# Shaping a minibinder for a DNA repair methyltransferase

The starting design is a 70-residue, four-helix minibinder set against a bacterial methylated-DNA--protein-cysteine methyltransferase.

Target sequence: MRAQAVLPSPVGPLTVVADDGVLVRLYLSPPGPEADLGARDDAALAAVTGQLGEYLAGAREAFDLPLRPLGSGFELAVWDELTRIPYGRTTTYGAVARAVGQPGGAQAVGLACGRNPLAIVVPCHRVVGADGGLVGFGGGLARKRFLLDLEQREDRLF

Starting binder: SDYKRLIEIAEKKLKGEPLTEEEKKFLEDAAIDAFHNGGAEELVEEHKKKKFKNEDELLDEFAKFLDKNQ

Modelled complex:
Amino acid sequence: MRAQAVLPSPVGPLTVVADDGVLVRLYLSPPGPEADLGARDDAALAAVTGQLGEYLAGAREAFDLPLRPLGSGFELAVWDELTRIPYGRTTTYGAVARAVGQPGGAQAVGLACGRNPLAIVVPCHRVVGADGGLVGFGGGLARKRFLLDLEQREDRLF
Amino acid sequence: SDYKRLIEIAEKKLKGEPLTEEEKKFLEDAAIDAFHNGGAEELVEEHKKKKFKNEDELLDEFAKFLDKNQ
Repeated sequence: MRAQAVLPSPVGPLTVVADDGVLVRLYLSPPGPEADLGARDDAALAAVTGQLGEYLAGAREAFDLPLRPLGSGFELAVWDELTRIPYGRTTTYGAVARAVGQPGGAQAVGLACGRNPLAIVVPCHRVVGADGGLVGFGGGLARKRFLLDLEQREDRLF
Repeated sequence: SDYKRLIEIAEKKLKGEPLTEEEKKFLEDAAIDAFHNGGAEELVEEHKKKKFKNEDELLDEFAKFLDKNQ
């Protein structure tokens, strides 16, 4: 059964969707009326919203949730590679492209990251340009900066 | 700042001036970040329509996008 819940967060309300307890979509902005959300069921999504809440509070570094993102074979390979990037670390678009067998495919990796159906949980925010800069435009940069700053442990320098 | 540097490099590209390898990489990384992080929806739509064939074409279109949105 498809179910959904909404979690308020520092990066805006998050809408999460699961099929029989398996996370299939996370919306960073309120989804449109054609989105297939299923019934509101907070208890069915409690593991998802609980772990997201812990992560956003700085109390969780890894997710333990079943996932089923839908995408092309290339997109699935990219998203799977992203799950291997440790909390608090980053990699580059080129390194991901090489890891999925597509050297020279950094542009395609960037597009695949932008289409990530499970943002935060599949950590596309950990993929940056080779120089480490965050030069992008619009609201995506603000969320990415927030998540990267969160993952730099506050007690490490203080 | 990185944005000021980005605009300077984009202006060199639009004038047809050769970029160093470092400048090319900086501009390319910024374009790919724009694909990833949003805010460059026009550039994403152009890519969908014509599928940029090579790095130089991507860099030209991104430089035009930056100039238009400065």

All structures and outcomes here are computed, with each verdict resting on a predicted interface's score instead of an experiment.

The binder's helix 2 makes most of the contacts. Its H36 sits among target Y93, G110, C113 and C124, its D33 forms a salt bridge with target K144, and its F35 lies across target Q107, G110 and L111. Helices 1 and 4 reach target F137, while helix 3 meets target Q107 and L111.

Each variant is made from the baseline, the best design so far. Positions and substitutions always refer to the binder.

## 1. Positions 36 and 44

Problem: What follows from H to D at position 36 and V to K at position 44?

Solution: The variant is strongly disfavored by the calculation, with no reliable placement on the target. Binder H36 hydrogen-bonds to target Y93, K144 and the C124 backbone, a network that the shorter aspartate probably cannot span. Lysine also puts a charge near the target's nonpolar L111.

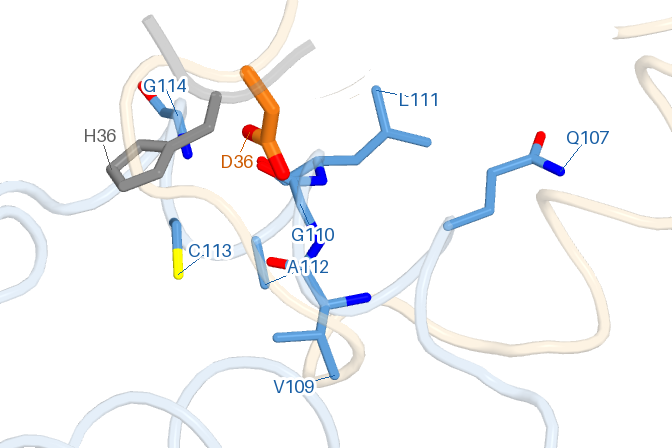
H to D at position 36 is overlaid on the baseline pose, with the old side chain gray, the new one orange, and target residues including G110 and C113 blue. The close-ups each come from a single predicted structure, whose polar contacts are dashed; some don't hold up in repeat predictions, and the text doesn't count them.

## 2. Positions 38 and 52

Problem: How do G to L at position 38 and F to M at position 52 fare?

Solution: They are far inferior by the score, and the pose is uncertain. Both original residues lie in loops, grazing target F137 and Q107 respectively, so contacts explain little. Glycine's flexibility or phenylalanine's bulk may support the binder's own shape.

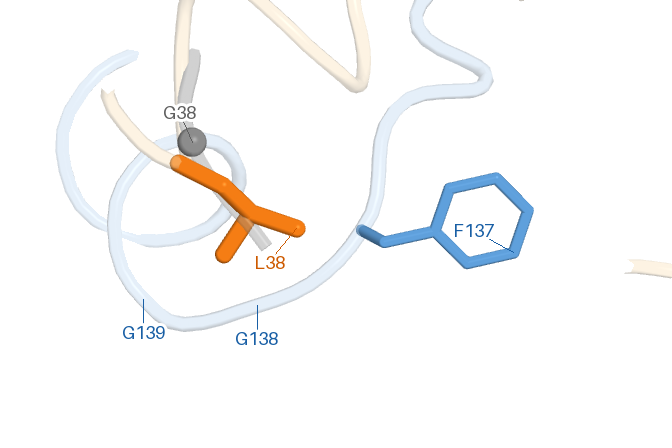
G to L at position 38 is overlaid on the baseline pose near target F137, G138 and G139.

## 3. Positions 32 and 39

Problem: What comes of I to A at position 32 and G to Q at position 39?

Solution: The modelled interaction gets stronger, and this becomes the baseline. Alanine keeps isoleucine's contacts with target Y93 and A106 but gives up Q107. Glutamine, where glycine had no steady partner, lies against target F137 and hydrogen-bonds to the G138 backbone.

The binder also shifts. Its F26 reaches target A130, its E28 backbone bonds to target Q107, and its D29 trades the target's A130 backbone for that of G94. Binder A30 leaves target V135, and binder H36 loses its bond to target K144. Either substitution could drive the gain.

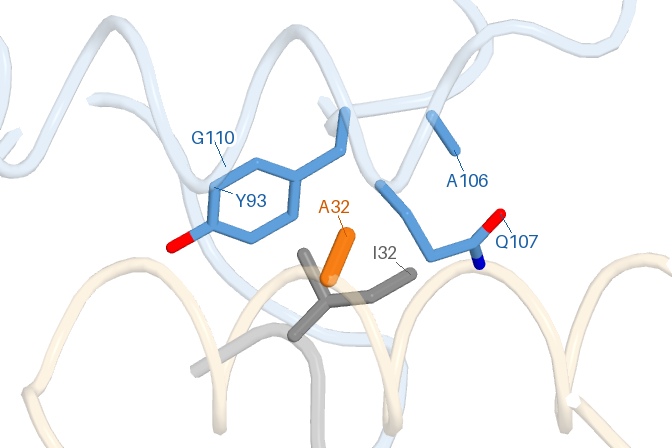
I to A at position 32 appears beside target Y93, A106 and Q107.

## 4. Positions 32 and 44

Problem: What about A to F at position 32 with V to G at position 44?

Solution: This variant is much less likely to bind, by the model, and finds no dependable pose. Phenylalanine may crowd alanine's spot against target Y93 and A106. Glycine removes the side chain touching target L111 and could loosen helix 3.

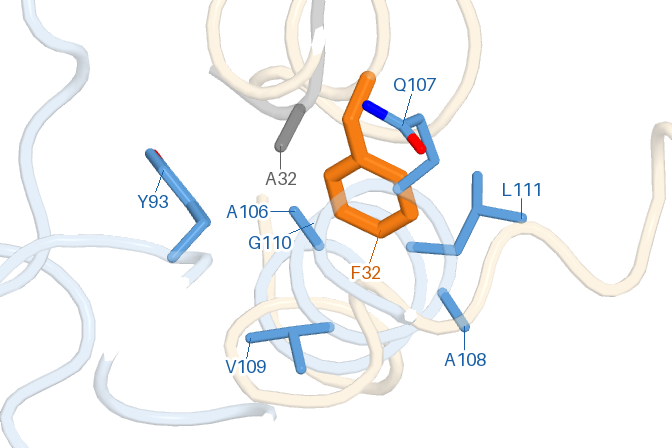
A to F at position 32 is overlaid on the baseline pose near target Y93 and A106.

## 5. Positions 26 and 29

Problem: How does the model judge F to V at position 26 and D to Q at position 29?

Solution: The calculation heavily disfavors them, leaving the placement unresolved. Valine may fall short of target A130 and D131, which phenylalanine covers. Glutamine lacks aspartate's negative charge, which plausibly suits the target backbone at G94.

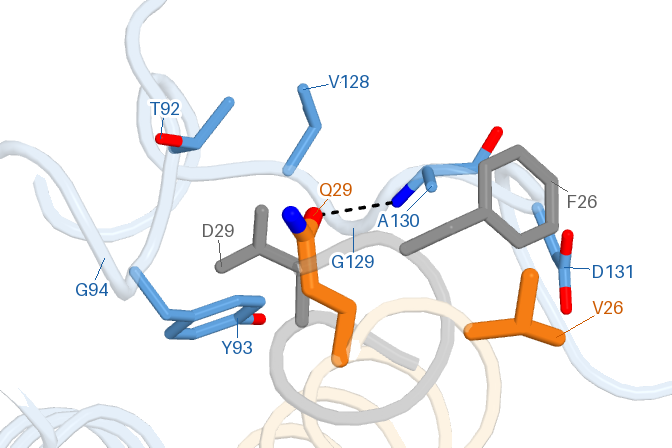
F to V at position 26 and D to Q at position 29 appear with target G94, A130 and D131.

## 6. Positions 3 and 6

Problem: What happens with Y to I at position 3 and L to F at position 6?

Solution: The modelled interaction gets much weaker, and no trustworthy pose emerges. Isoleucine removes a ring that rests on target F137. Binder L6 has no steady target contact in this baseline, so any harm from phenylalanine may involve packing within the binder.

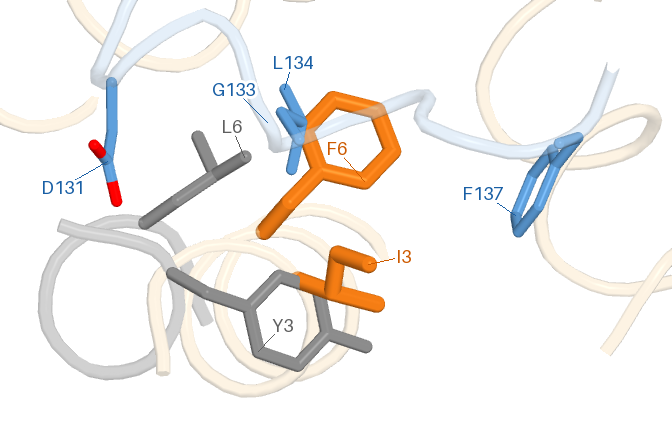
Y to I at position 3 and L to F at position 6 appear with target L134 and F137.

## 7. Positions 30 and 33

Problem: How does helix 2 take A to S at position 30 and D to P at position 33?

Solution: The result is far inferior by the score and cannot be placed reliably. Alanine only brushes target A130, but aspartate bonds to target Y93 and K144. Proline can make neither bond and, lacking an amide hydrogen, probably distorts this central helix.

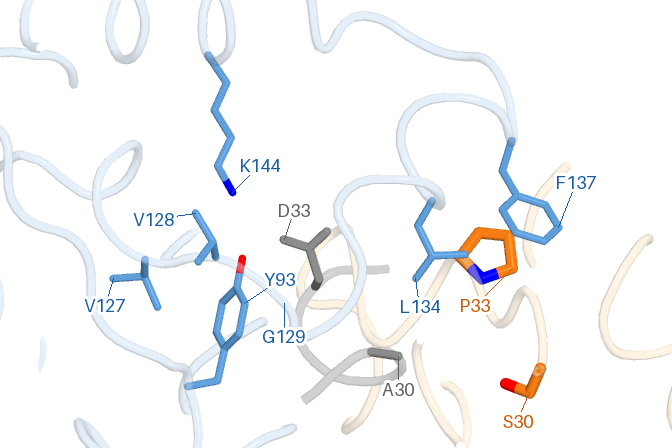
A to S at position 30 and D to P at position 33 are overlaid on the baseline pose near target Y93 and K144.

## 8. Positions 32 and 33

Problem: What results from A to E at position 32 and D to F at position 33?

Solution: Binding is much less likely, by the model, with no settled pose. Glutamate brings bulk and charge to the spot beside target Y93 and A106, while phenylalanine gives up the salt bridge to target K144. This pair alone cannot show which matters.

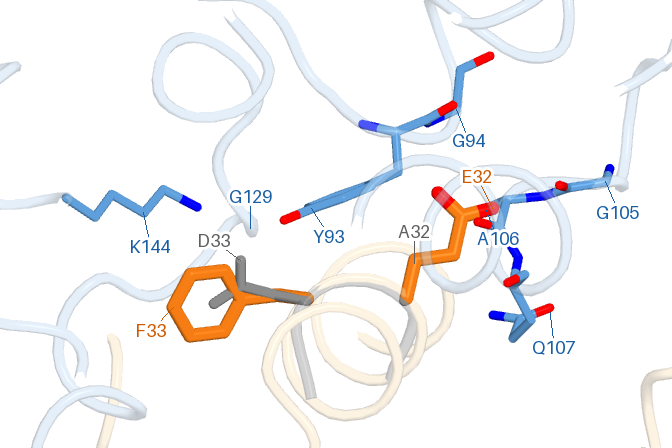
A to E at position 32 and D to F at position 33 are overlaid on the baseline pose near target Y93, A106 and K144.

## 9. Positions 35 and 66

Problem: Where do F to H at position 35 and L to T at position 66 lead?

Solution: The variant is sharply disfavored by the calculation, and its position is unclear. In the baseline, phenylalanine covers target Q107 and L111, and leucine meets target F137. Both replacements are smaller and more polar, probably eroding nonpolar contact on two patches.

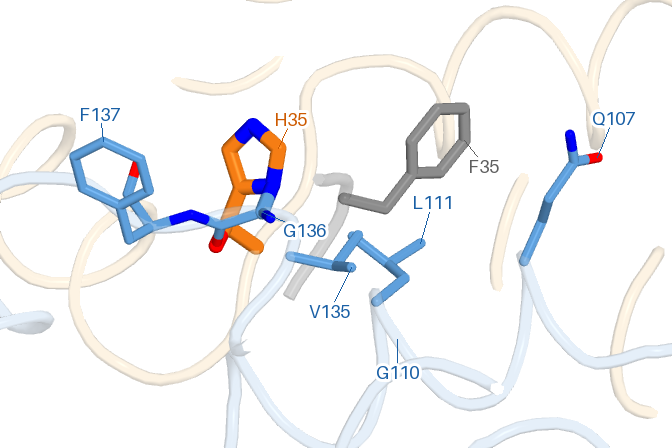
F to H at position 35 appears with target Q107, L111 and F137.

## 10. Positions 29 and 48

Problem: What is the effect of D to E at position 29 and K to E at position 48?

Solution: The variant is superior by the score, and both substitutions carry forward. Aspartate at 29 bonds to the target's G94 backbone, whereas the longer glutamate reaches that of Y93 too. At 48, lysine has no steady partner, but glutamate touches target L111 and forms a salt bridge with target R115. Binder H36 also gains a backbone bond to target G110. Added reach and complementary charge may both contribute.

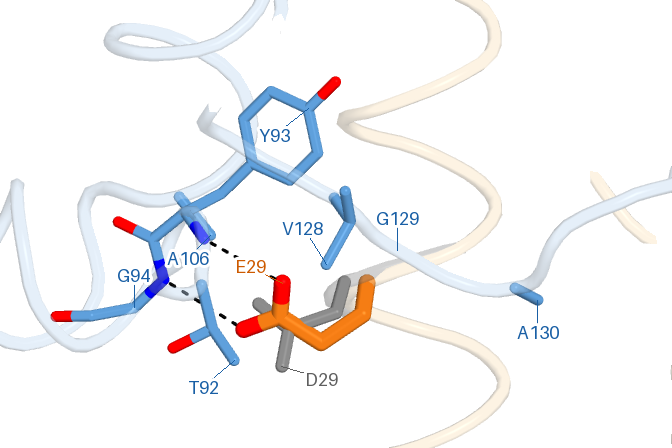
D to E at position 29 appears beside target Y93, G94 and G129.

## 11. Positions 3 and 55

Problem: How do Y to M at position 3 and E to S at position 55 compare with the baseline?

Solution: They are about level by the score, so neither is kept. Methionine retains tyrosine's contact with target G133 and adds L134, while serine loses a glancing contact with target Q107. Neither original side chain seems essential here.

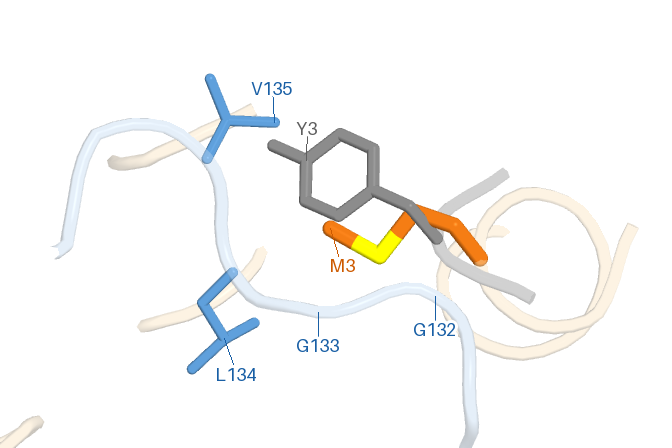
Y to M at position 3 appears beside target G133 and L134.

## 12. Positions 29 and 65

Problem: What follows from E to K at position 29 and F to M at position 65?

Solution: The modelled interaction gets far weaker, without a credible pose. Lysine's side chain cannot accept the hydrogen bonds that glutamate takes from the target backbone at Y93 and G94, a likely cost. Methionine also replaces a ring resting on target L134.

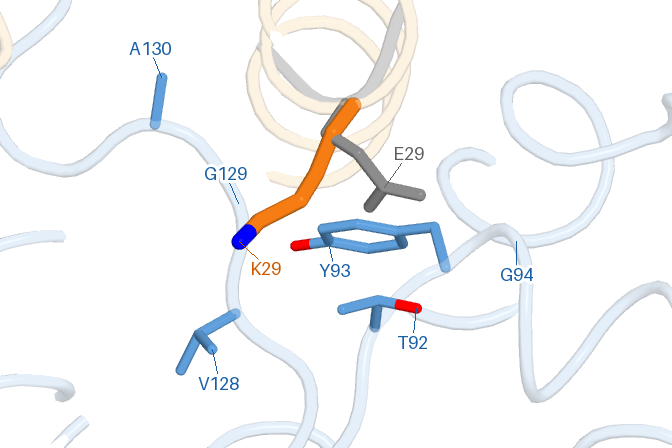
E to K at position 29 is overlaid on the baseline pose near target Y93 and G94.

## 13. Positions 6 and 36

Problem: What comes of L to Q at position 6 and H to Y at position 36?

Solution: The variant is far inferior by the score. Tyrosine occupies histidine's pocket, adding target G114, K144 and a bond to the C124 backbone, but loses the hydrogen bonds to target Y93 and G110. Glutamine skims target G132 to L134, where leucine had no steady contact, and binder D2 meets target D131. Precise fit in the pocket may matter more than extra contact.

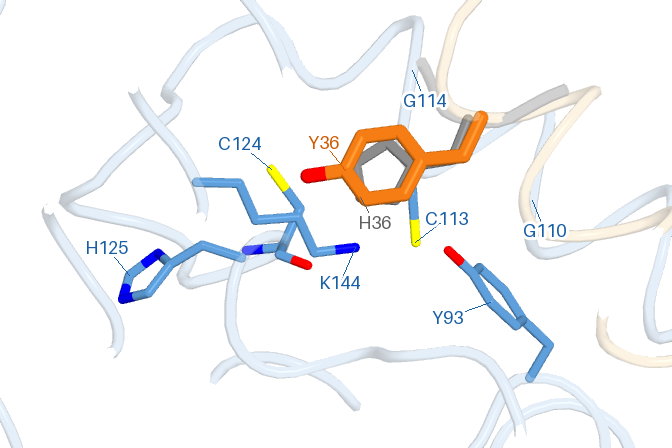
H to Y at position 36 appears among target Y93, C113, C124 and K144.

## 14. Positions 35 and 48

Problem: How do F to H at position 35 and E to Q at position 48 fare?

Solution: The calculation strongly disfavors them and yields no reliable pose. Histidine replaces the nonpolar ring over target Q107, G110 and L111, and neutral glutamine cannot keep the salt bridge to target R115. Histidine at 35 now features in two large losses, casting suspicion on it without isolating it.

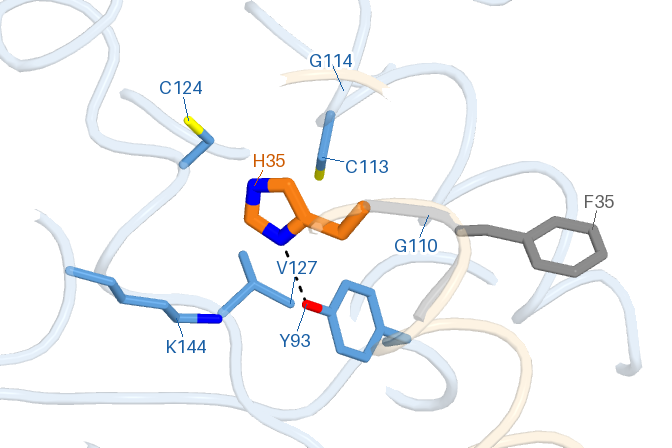
F to H at position 35 appears with target Y93, G110 and C113.

## 15. Positions 30 and 33

Problem: What happens with A to I at position 30 and D to F at position 33?

Solution: The variant is much less likely to bind, by the model. Where alanine grazes target A130, isoleucine presses against A130, D131, G132 and L134. Phenylalanine trades aspartate's polar bonds for packing among target Y93, D131, L134 and L141. Binder E55 gains target G104, but binder E28 and E48 lose target Q107 and L111 respectively. The combined bulk may disturb how helix 2 sits.

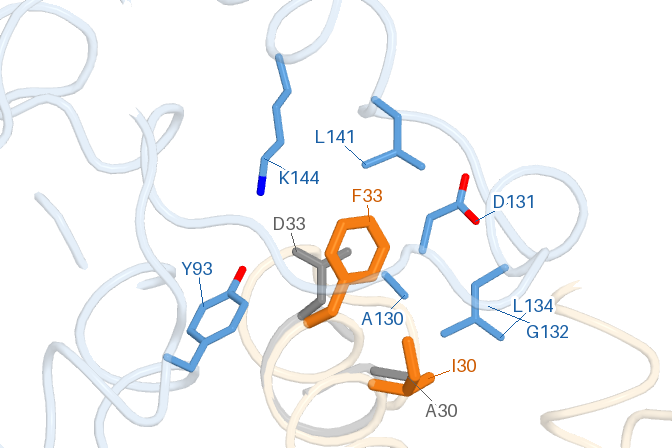
A to I at position 30 and D to F at position 33 appear with target A130, L134 and L141.

## 16. Positions 32 and 65

Problem: What about A to I at position 32 with F to W at position 65?

Solution: The modelled interaction gets much weaker. Isoleucine adds target Q107 to alanine's contacts, and tryptophan meets target F137 instead of L134. The pose moves, bringing binder A30 onto target V135 and breaking binder E28's bond to target Q107. Binder E29 loses target Y93 and nears the like-charged target D131. This partly reverses the shift in variant 3, suggesting that bulk at 32 affects the whole pose.

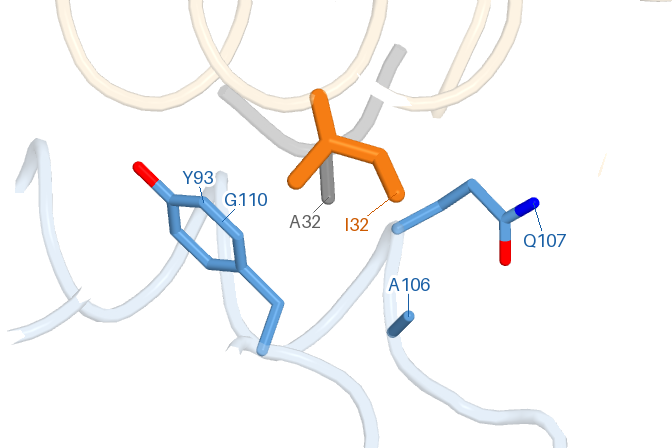
A to I at position 32 appears beside target Y93, A106 and Q107.

## 17. Positions 29 and 32

Problem: How does the model judge E to H at position 29 and A to L at position 32?

Solution: The pair is far inferior by the score, with no clear placement. Histidine probably cannot reproduce glutamate's bonds to the target backbone at Y93 and G94, and leucine may overfill the space by target A106.

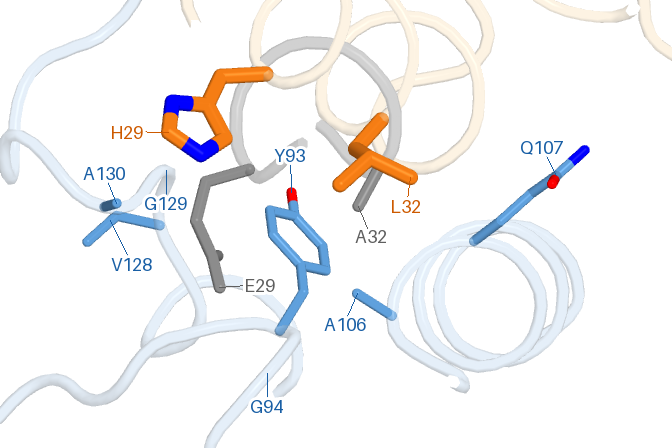
E to H at position 29 and A to L at position 32 appear with target Y93, G94 and A106.

## 18. Positions 33 and 47

Problem: What results from D to F at position 33 and H to Y at position 47?

Solution: The variant is favored by the calculation and becomes the baseline. Phenylalanine surrenders aspartate's bonds to target Y93 and K144 but nestles among target Y93, D131, L134 and L141. Tyrosine rests on target L111, which histidine only brushes. Nonpolar packing plausibly repays the lost bonds, though neither substitution is tested alone. Phenylalanine at 33 also appears in variants 8 and 15, so those losses probably depend on its partners at 32 and 30.

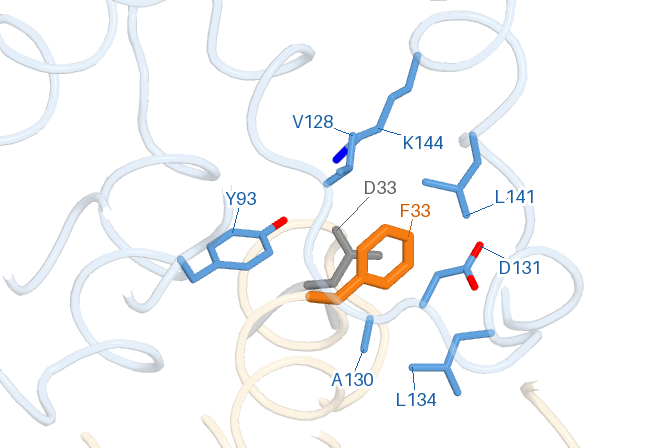
D to F at position 33 appears among target Y93, L134 and L141.

## What the target asks of a binder

The best design overall is variant 18, far superior to the start by the score. It carries the new residues E29, A32, F33, Q39, Y47 and E48.

Final binder: SDYKRLIEIAEKKLKGEPLTEEEKKFLEEAAAFAFHNGQAEELVEEYEKKKFKNEDELLDEFAKFLDKNQ

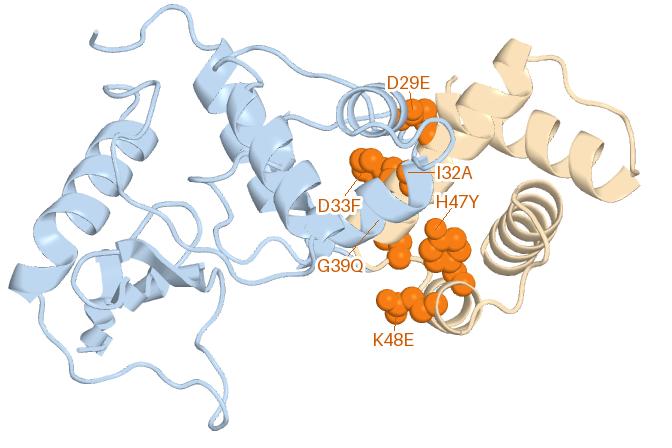
The final complex shows the target in pale blue and the binder in pale orange, with side chains that differ from the start as orange spheres.

Because substitutions come in pairs, preferences at single positions remain inferences. The predictions favor an intact helix 2 arranged around target Y93. On it they favor glutamate at 29 for the target's Y93 and G94 backbone, small alanines at 30 and 32, phenylalanine at 35 over target L111, and histidine at 36 in the pocket by target C124. Position 33 accommodates either aspartate, paired with target K144, or phenylalanine, against target L134 and L141, when 30 and 32 stay small.

Around that core, the predictions favor glutamine at 39 and phenylalanine at 65 beside target F137, valine at 44 and tyrosine at 47 on target L111, and glutamate at 48 opposite target R115. They disfavor designs with proline in helix 2, larger residues at 30 or 32, no negative charge at 29, a polar ring at 35, or aspartate or tyrosine at 36, and added contact alone does not make up for a disturbed fit.